The target is the plasmid mobilization relaxosome protein MobC from Thomasclavelia.

Target sequence: MRRGNNRIVIHVSDDELETINFNAEVLKLSREKYIRETLNKTDFIVPPPIDYRYFINEFNRIGNNLNQLVKQVHATNNIHEDDLLKVIQEFKTKVSELNKIILYGSNENINS

Starting binder sequence: QSYAAEYLKIYDRFKAEFIISFFKLLKKLLKPANSAQDKRISRIIEETIAEFAEDNPEVREELEEIEEEEEEEQ

Backbone model:
């Protein structure tokens, strides 16, 4: 019954495919099962719009900046306070961007 | 099973991995040298940890463990 004889074909963007693959992997589901479970929910749920590649790249850049600061401090036994505050502020800004996206998605589910 | 709750867990875990990695790396700036600069750096890091623990409750426990390492007697 669940593996019926019907097929649906859709075309997705690269970003849509990456989102499907990521969500299925975290939930430990095949893509087909992930899609089926999503469709069988009693409520329509709009997942938060998130650009995973953008955030991965930004957090990696900030982490590399901090790692370079750590290496510099190790080599010189000296740290410029302004450099530390800048890296912390960049990280804080990116986490805040991500938190806004997460919060926005939660608010939409409340109004159902 | 709420699908919305599953999505929020995914995003919270995604965020948490970066926060934890960042603060573990940030702790490497805590040198045993006893200069006034080292004390200011330690305070900046401690205040940052406290701020993030308040704003991001899903990582609070991990961030508190990082702070407990700094409470060693000495």
């Amino acid at each position: 019954m669940r593996r019926g004889n019907n097929r649906i074909v859709i075309h997705v963007s690269d970003d849509e495919l990456e989102t499907i693959n990521f969500n299925a992997e975290v939930l430990k589901l095949s893509r087909e099962k992930y899609i089926r479970e999503t469709l069988n929910k009693t409520d329509f749920i709009v997942p938060p719009p998130i650009d995973y590649r953008y955030f991965i790249n930004e957090f990696n850049r900030i982490g590399n900046n901090l790692n370079q600061l750590v290496k510099q401090v190790h080599a010189t036994n000296n740290i410029h306070e302004d450099d530390l505050l800048k890296v912390i502020q960049e990280f804080k800004t990116k986490v805040s961007e991500l938190n806004k996206i997460i919060l926005y998605g939660s608010n939409e589910n409340i109004n159902s | 099973q709420s699908y919305a709750a599953e999505y929020l867990k995914i995003y919270d875990r995604f965020k948490a991995e970066f926060i934890i990695s960042f603060f573990k790396l940030l702790k490497k700036l805590l040198k045993p040298a006893n200069s006034a600069q080292d004390k200011r750096i330690s305070r900046i890091i401690e205040e940052t940890i406290a701020e993030f623990a308040e704003d991001n409750p899903e990582v609070r426990e991990e961030l508190e463990e990082i702070e407990e390492e700094e409470e060693e007697e000495q």

All structures and outcomes described here were computed with a structural model and remain unverified by experiment.

Round 1 combined Lys15Arg, Pro32Ala and Ala36Lys and was predicted to be neutral, so the starting design remained the reference, the best design so far. Arg15 kept the hydrogen bond to target Asn99 and the packing on Leu98 but let go of Val95. Ala32 and Lys36 reached target Val73, and Lys36 hydrogen-bonded to Asn77. These gains may have been offset by losses, including the bond from binder Gln37 to the backbone of target Ile79.

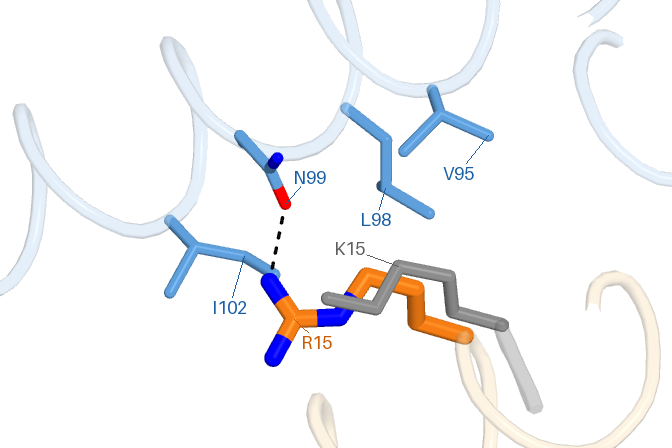
Lys15Arg near target Val95, Leu98 and Asn99, with the old side chain gray, the new one orange and target residues blue. Only one of the repeated predictions is pictured each time, with dashes for its possible hydrogen bonds; some don't hold up in repeat predictions, and the text doesn't count them.

With Tyr11Phe, Leu26Trp and Lys28Tyr in round 2, predicted affinity decreased sharply, and the set was dropped. In the reference, these first-helix residues had packed on the target: Tyr11 on Ile50, Tyr52 and Ile102, Leu26 on Leu66 and Ile88, and Lys28 on Val70. The variant could not be placed reliably, so crowding by the new rings is only a guess.

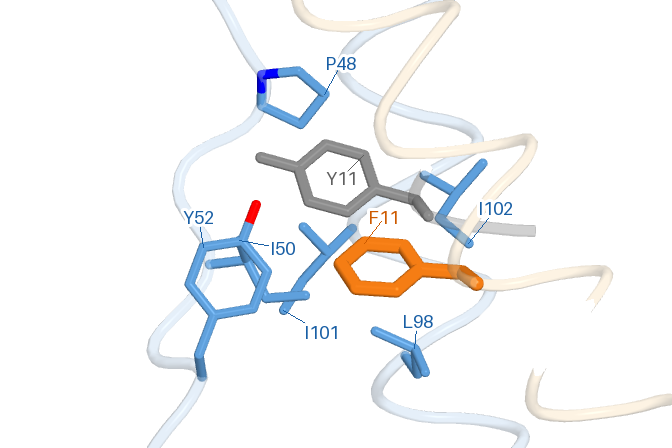
Tyr11Phe, overlaid on the earlier pose, near target Ile50, Tyr52 and Ile102.

Round 3 brought Tyr3Trp, Asp12Asn and Ile41Gln, which together were expected to hurt and were not kept. Trp3 only grazed target Lys41, and position 12 stayed marginal. In the second helix, Ile41 had packed on target Ile79, Glu81 and Leu84, whereas Gln41 held only Ile79, adding a hydrogen bond to its backbone. A polar amide may have been a poor cover for this largely nonpolar patch.

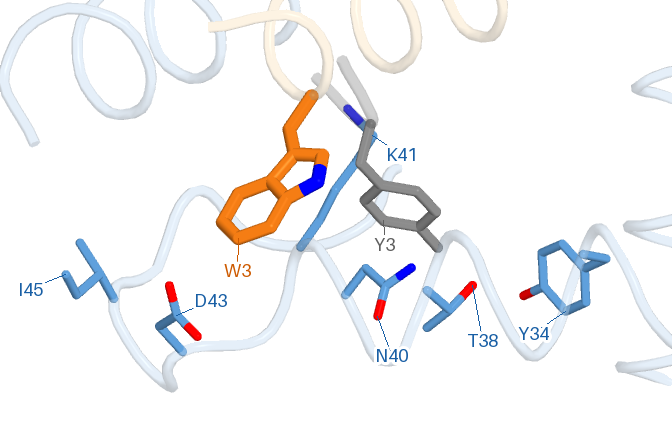
Tyr3Trp near target Asn40, Lys41 and Asp43.

Tyr3Asn, Tyr11Leu and Leu25Gly, in round 4, were predicted to be tolerated, leaving the reference unchanged. Asn3 lay against target Asn40 and Lys41. Leu11 retained the tyrosine's packing on target Ile50, Tyr52 and Ile102, suggesting that nonpolar bulk sufficed there. Gly25 gave up most of the leucine's contact with target Leu66, Asn67 and Val70, though binder Phe14 newly reached target Val26.

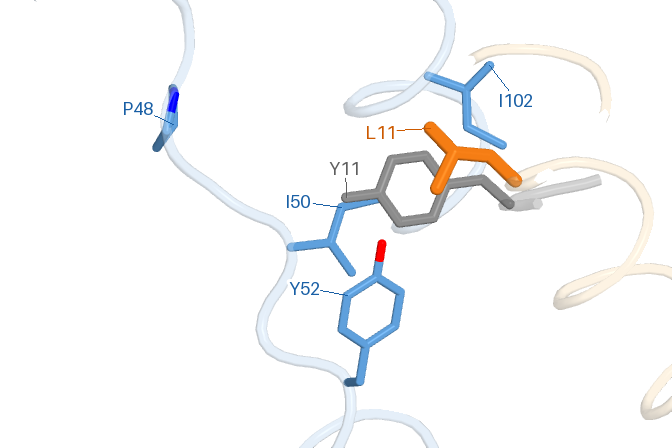
Tyr11Leu beside target Ile50, Tyr52 and Ile102.

Predicted affinity was lower in round 5, with Ala4Arg, Leu25Phe and Arg40Glu, and the reference stood. Position 4 stayed clear of the target, while Phe25 kept target Leu66 and Asn67 but lost Val70. Arg40 had formed a salt bridge with target Glu81, and Glu40 put a negative charge beside that same carboxylate. Repulsion is a plausible cause, although it was not tested alone.

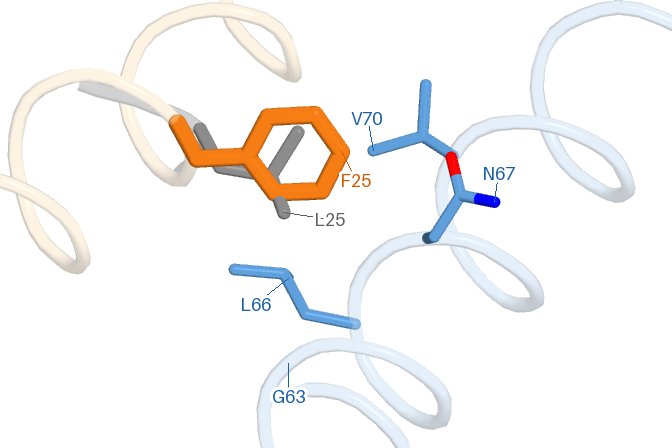
Leu25Phe near target Leu66, Asn67 and Val70.

Round 6 paired Tyr7Ile with Gln37Leu, was predicted to be neutral and was not adopted. Ile7 packed on target Pro47 as the tyrosine had, and binder Ala4 and Leu8 joined it. Leu37, whose side chain cannot hydrogen-bond, lost the glutamine's link to the backbone of target Ile79 and only skimmed that loop. Gains in one region may have balanced losses in the other.

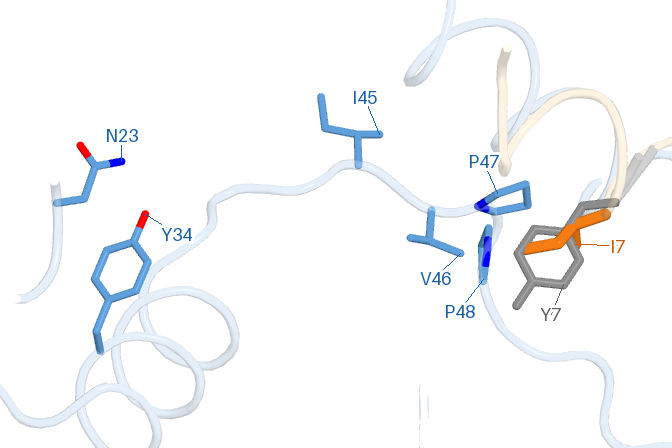
Tyr7Ile beside target Pro47.

In round 7, Lys31Met, Asp38Asn and Arg40Tyr were predicted to be beneficial, and all three passed into a new reference. Lys31, in the loop between the binder's helices, had only brushed target Val73; the flexible, nonpolar Met31 settled against Val73, His74 and Asn77. Tyr40 replaced the salt bridge to target Glu81 with packing, and position 38 made no lasting contact before or after. Better burial at the loop could explain the gain, but the credit belongs to the set.

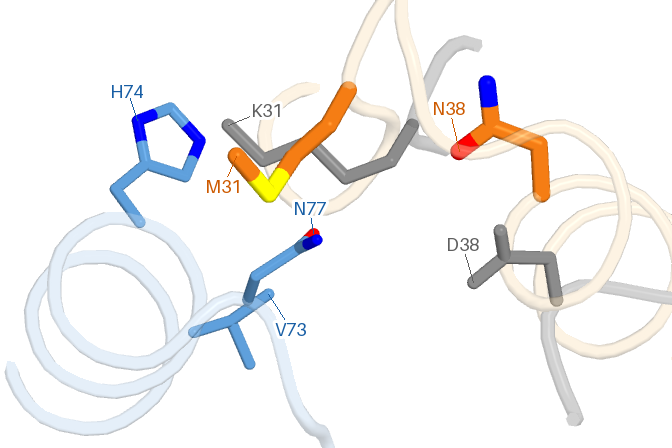
Lys31Met and Asp38Asn, with target Val73, His74 and Asn77.

Round 8 made Ile19Leu, Leu30Lys and Phe52Leu. Predicted affinity decreased, and they were discarded. Ile19 and Phe52 had shared target Phe91 and Val95, with Phe52 also reaching Lys92, but each leucine packed only on Phe91. Lys30 merely grazed target Val73. The loss of cover over Val95 suggests that shape mattered here as well as hydrophobicity.

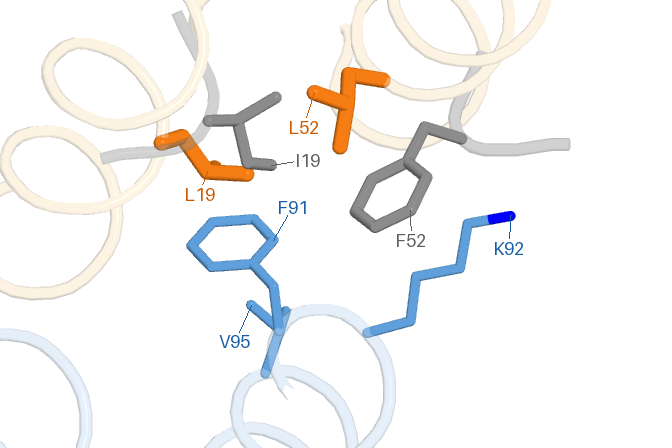
Phe52Leu and Ile19Leu near target Phe91, Lys92 and Val95.

Lys15Phe, Met31Pro and Phe52Lys, in round 9, were predicted to be severely damaging and were also discarded. No dependable complex emerged, so the causes can only be inferred. Phenylalanine could not supply the hydrogen bond from Lys15 to target Asn99, proline would constrain the binder loop, and Lys52 would put a charge where a ring had covered target Phe91 and Val95, beside the positive Lys92.

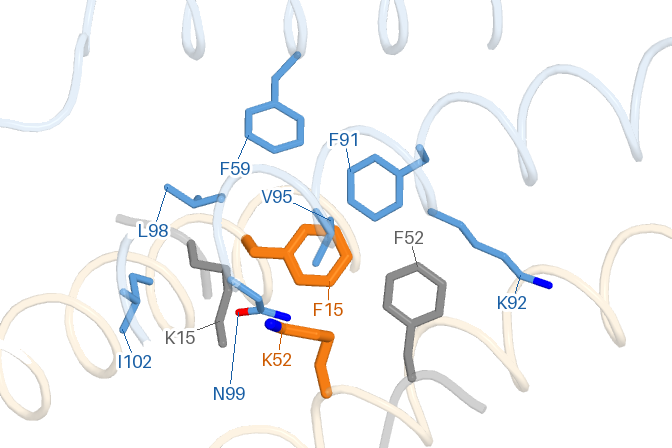
Lys15Phe and Phe52Lys, overlaid on the earlier pose, near target Phe91, Lys92, Val95 and Asn99.

Round 10, with Leu26Ala and Asn34Glu, left predicted affinity about the same, and the reference stayed. Ala26 lost target Ile88 and scarcely reached Leu66. Glu34 gave up the asparagine's hydrogen bonds to the side chain and backbone of target Asn77, while binder Gln37 gained one to target Asn78. The contacts do not fully explain why these losses cost so little.

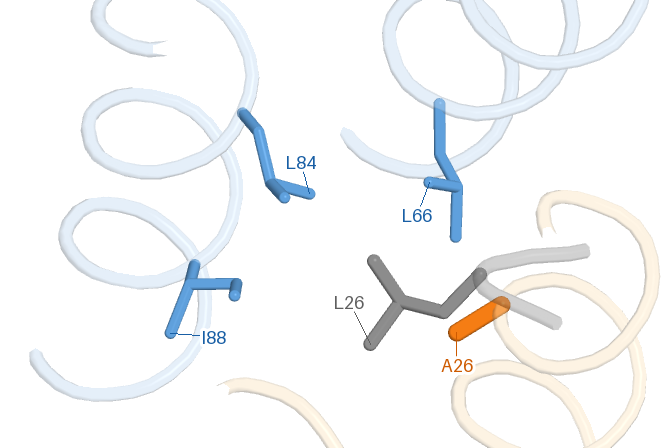
Leu26Ala near target Leu66 and Ile88.

Phe14Tyr, Leu29Ile and Thr48Val were predicted to be deleterious in round 11 and were not carried forward. Phe14 had nestled among target Tyr52, Phe55, Ile56 and Leu98, but Tyr14 kept only Tyr52. Ile29 preserved the leucine's packing on target Leu69, Val70, Val73 and Ile79, and Val48 packed on target Ile88. The likeliest explanation is that the added hydroxyl at position 14 fitted poorly in a nonpolar pocket.

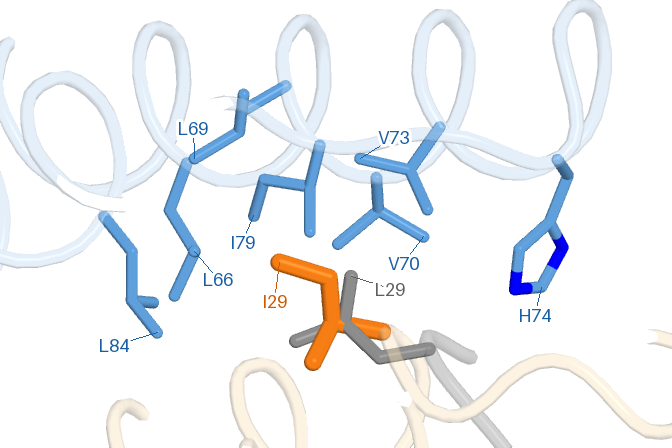
Leu29Ile among target Leu69, Val70, Val73 and Ile79.

Round 12 introduced Gln37Lys and Asn56Gln, and predicted affinity was much lower, so neither was kept. Lys37 lost the hydrogen bond to the backbone of target Ile79 and most of the packing on Asn78 and Ile79. Gln56, one methylene longer than asparagine, no longer bonded to target Asn99. Since Leu37 had been tolerated without the Ile79 bond, the new charge or the combined losses may have mattered more than that bond alone.

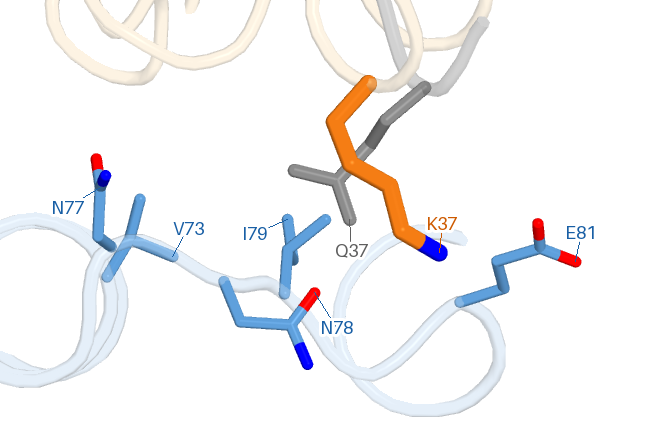
Gln37Lys near target Asn78 and Ile79.

The substitutions of round 13, Asp12Leu and Asn56Tyr, were predicted to be advantageous and both entered the reference. Leu12 packed on target Ile102, which the aspartate had hardly reached. Tyr56, just past the second helix, exchanged the hydrogen bond to target Asn99 for packing on Val95 and Asn99. Binder Lys15 also gained target Ile102. Together the pair apparently extended the nonpolar cover along this target helix.

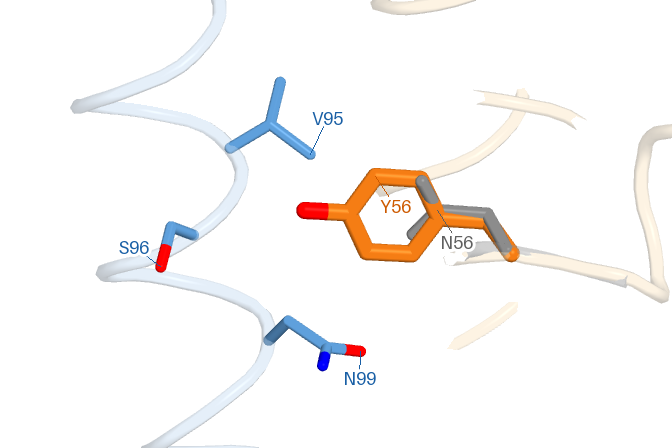
Asn56Tyr near target Val95 and Asn99, with the old binder overlaid on the new pose.

Round 14, with Leu25Tyr and Thr48Ser, was expected to hurt badly and was set aside. Leu25 had lain across target Gly63, Leu66 and Asn67, whereas Tyr25 held only Leu66. Ser48 packed on target Ile88, but the binder shifted, pulling its Tyr11 off target Ile50 and its Phe14 off target Tyr52 and Phe55. A poor local fit may thus have disturbed packing further along the helix.

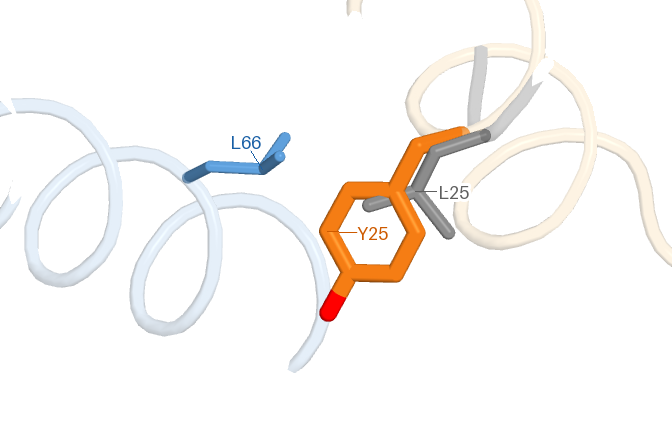
Leu25Tyr beside target Leu66, with the old binder overlaid on the new pose.

Tyr3Arg and Lys28Gln were predicted to be tolerated in round 15, without displacing the reference. Arg3 left target Lys41 and only brushed Asp43, which suggests that this end of the binder contributed little. Gln28 kept both the packing on target Val70 and the hydrogen bond to His74. That bond came from the binder's backbone and so did not require a lysine.

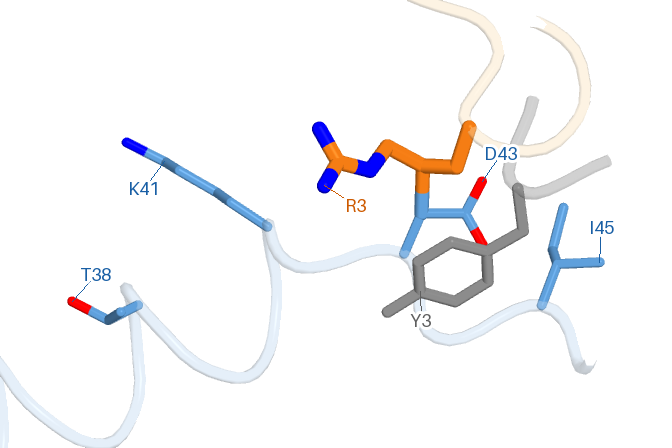
Tyr3Arg near target Lys41 and Asp43.

In round 16, Tyr7Ile and Leu29Tyr decreased predicted affinity steeply and were rejected. Ile7 again packed on target Pro47, as it had when tolerated in round 6, which points toward position 29. Leu29 had fitted among target Leu69, Val70, Val73 and Ile79, but Tyr29 only grazed Val70. The binder shifted, and its Leu25 and Leu26 lost contacts too. The ring was probably too large for the site.

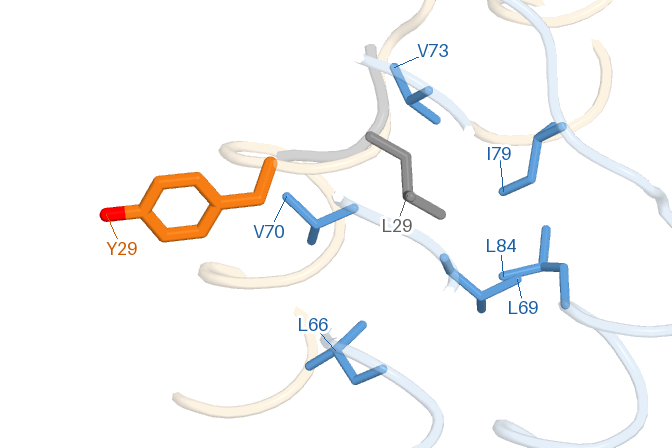
Leu29Tyr near target Leu69, Val70, Val73 and Ile79.

Round 17 combined Glu17Gln, Phe22Leu and Phe52Tyr, which were predicted to be strongly deleterious; the reference was retained. Position 17 remained out of contact, and Tyr52 kept target Phe91, Lys92 and Val95. Phe22 had spanned target Leu66, Val87, Ile88 and Phe91, but Leu22 reached only Leu66, and the binder adopted a different pose. The large ring may have been an anchor that leucine could not replace.

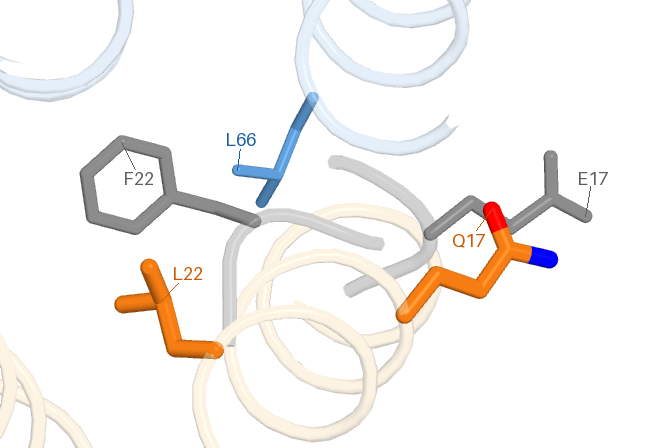
Phe22Leu and Glu17Gln with target Leu66, the old binder overlaid on the new pose.

Predicted affinity was far lower with Arg13Phe and Leu25Tyr in round 18, and these were dropped. Phe13 gained packing on target Val26, but Tyr25 again kept Leu66 while losing Gly63 and Asn67. In the binder loop, Met31 lost target His74 and Asn34 lost a hydrogen bond to target Asn77. A large drop with a different partner substitution strengthened the suspicion on Tyr25.

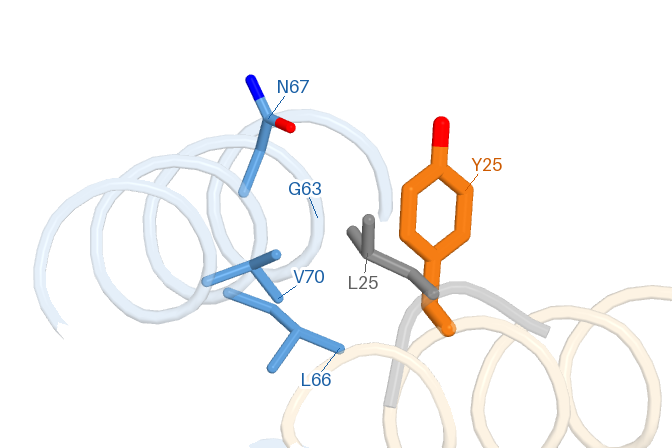
Leu25Tyr near target Gly63, Leu66 and Asn67.

Round 19 made Leu25Phe and Thr48His, was predicted to be neutral and left the reference in place. Phe25 packed on target Leu66, Asn67 and Val70, giving up Gly63. His48 packed on target Ile88, which the threonine had only skimmed. A ring could evidently fit at position 25, so the trouble with tyrosine may have been its hydroxyl, and the decrease in round 5 more plausibly came from Arg40Glu.

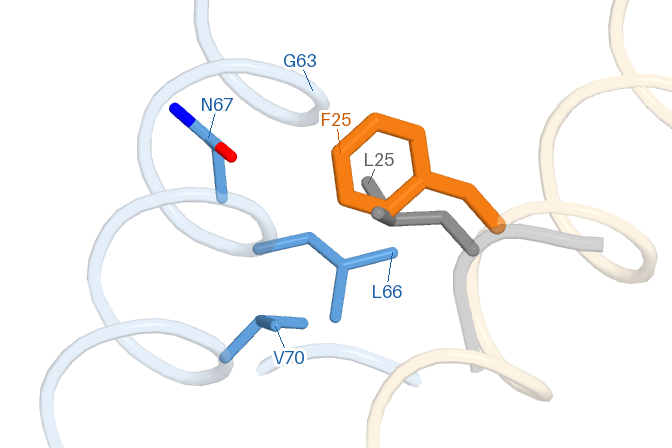
Leu25Phe beside target Leu66, Asn67 and Val70.

The best design overall was that of round 13, carrying Asp12Leu, Lys31Met, Asp38Asn, Arg40Tyr and Asn56Tyr. Its predicted affinity was higher than that of the starting design, and its interface was modelled with confidence.

Final binder sequence: QSYAAEYLKIYLRFKAEFIISFFKLLKKLLMPANSAQNKYISRIIEETIAEFAEDYPEVREELEEIEEEEEEEQ

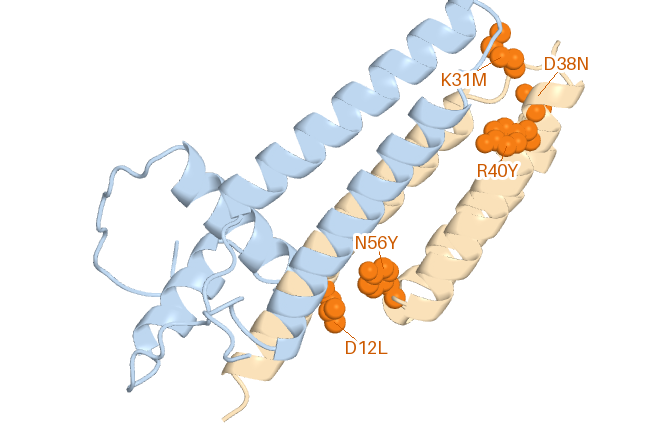
The final complex, with the target pale blue, the binder pale orange and side chains that differ from the start as orange spheres.

The predictions favor a binder that lays a closely fitted nonpolar face along the target's helices, though every inference here rests on combined substitutions. The core appears to want phenylalanine at binder position 14, against target Tyr52, Phe55, Ile56 and Leu98, and at 22, against target Leu66, Val87, Ile88 and Phe91. Binder Phe18, never varied, covers target Ile56 and Phe59. Position 29 suits a leucine-sized side chain near target Val70 and Ile79, while Ile19 and Phe52 together cover target Phe91 and Val95.

Around that core, the predictions favor added packing: binder Leu12 on target Ile102, Tyr56 on target Val95 and Asn99, Met31 on target Val73 and His74, and Tyr40 on target Glu81. Hydrogen bonds from binder Lys15 to target Asn99 and from Gln37 to the backbone of target Ile79 seem worth keeping. Binder positions 3, 7, 11, 26, 28 and 34 each accepted some change, and 25 accepted both glycine and phenylalanine. The predictions argue against tyrosine at binder positions 14, 25 and 29, a smaller side chain at 22 or 52, lysine at 37 or 52, and a negative charge facing target Glu81.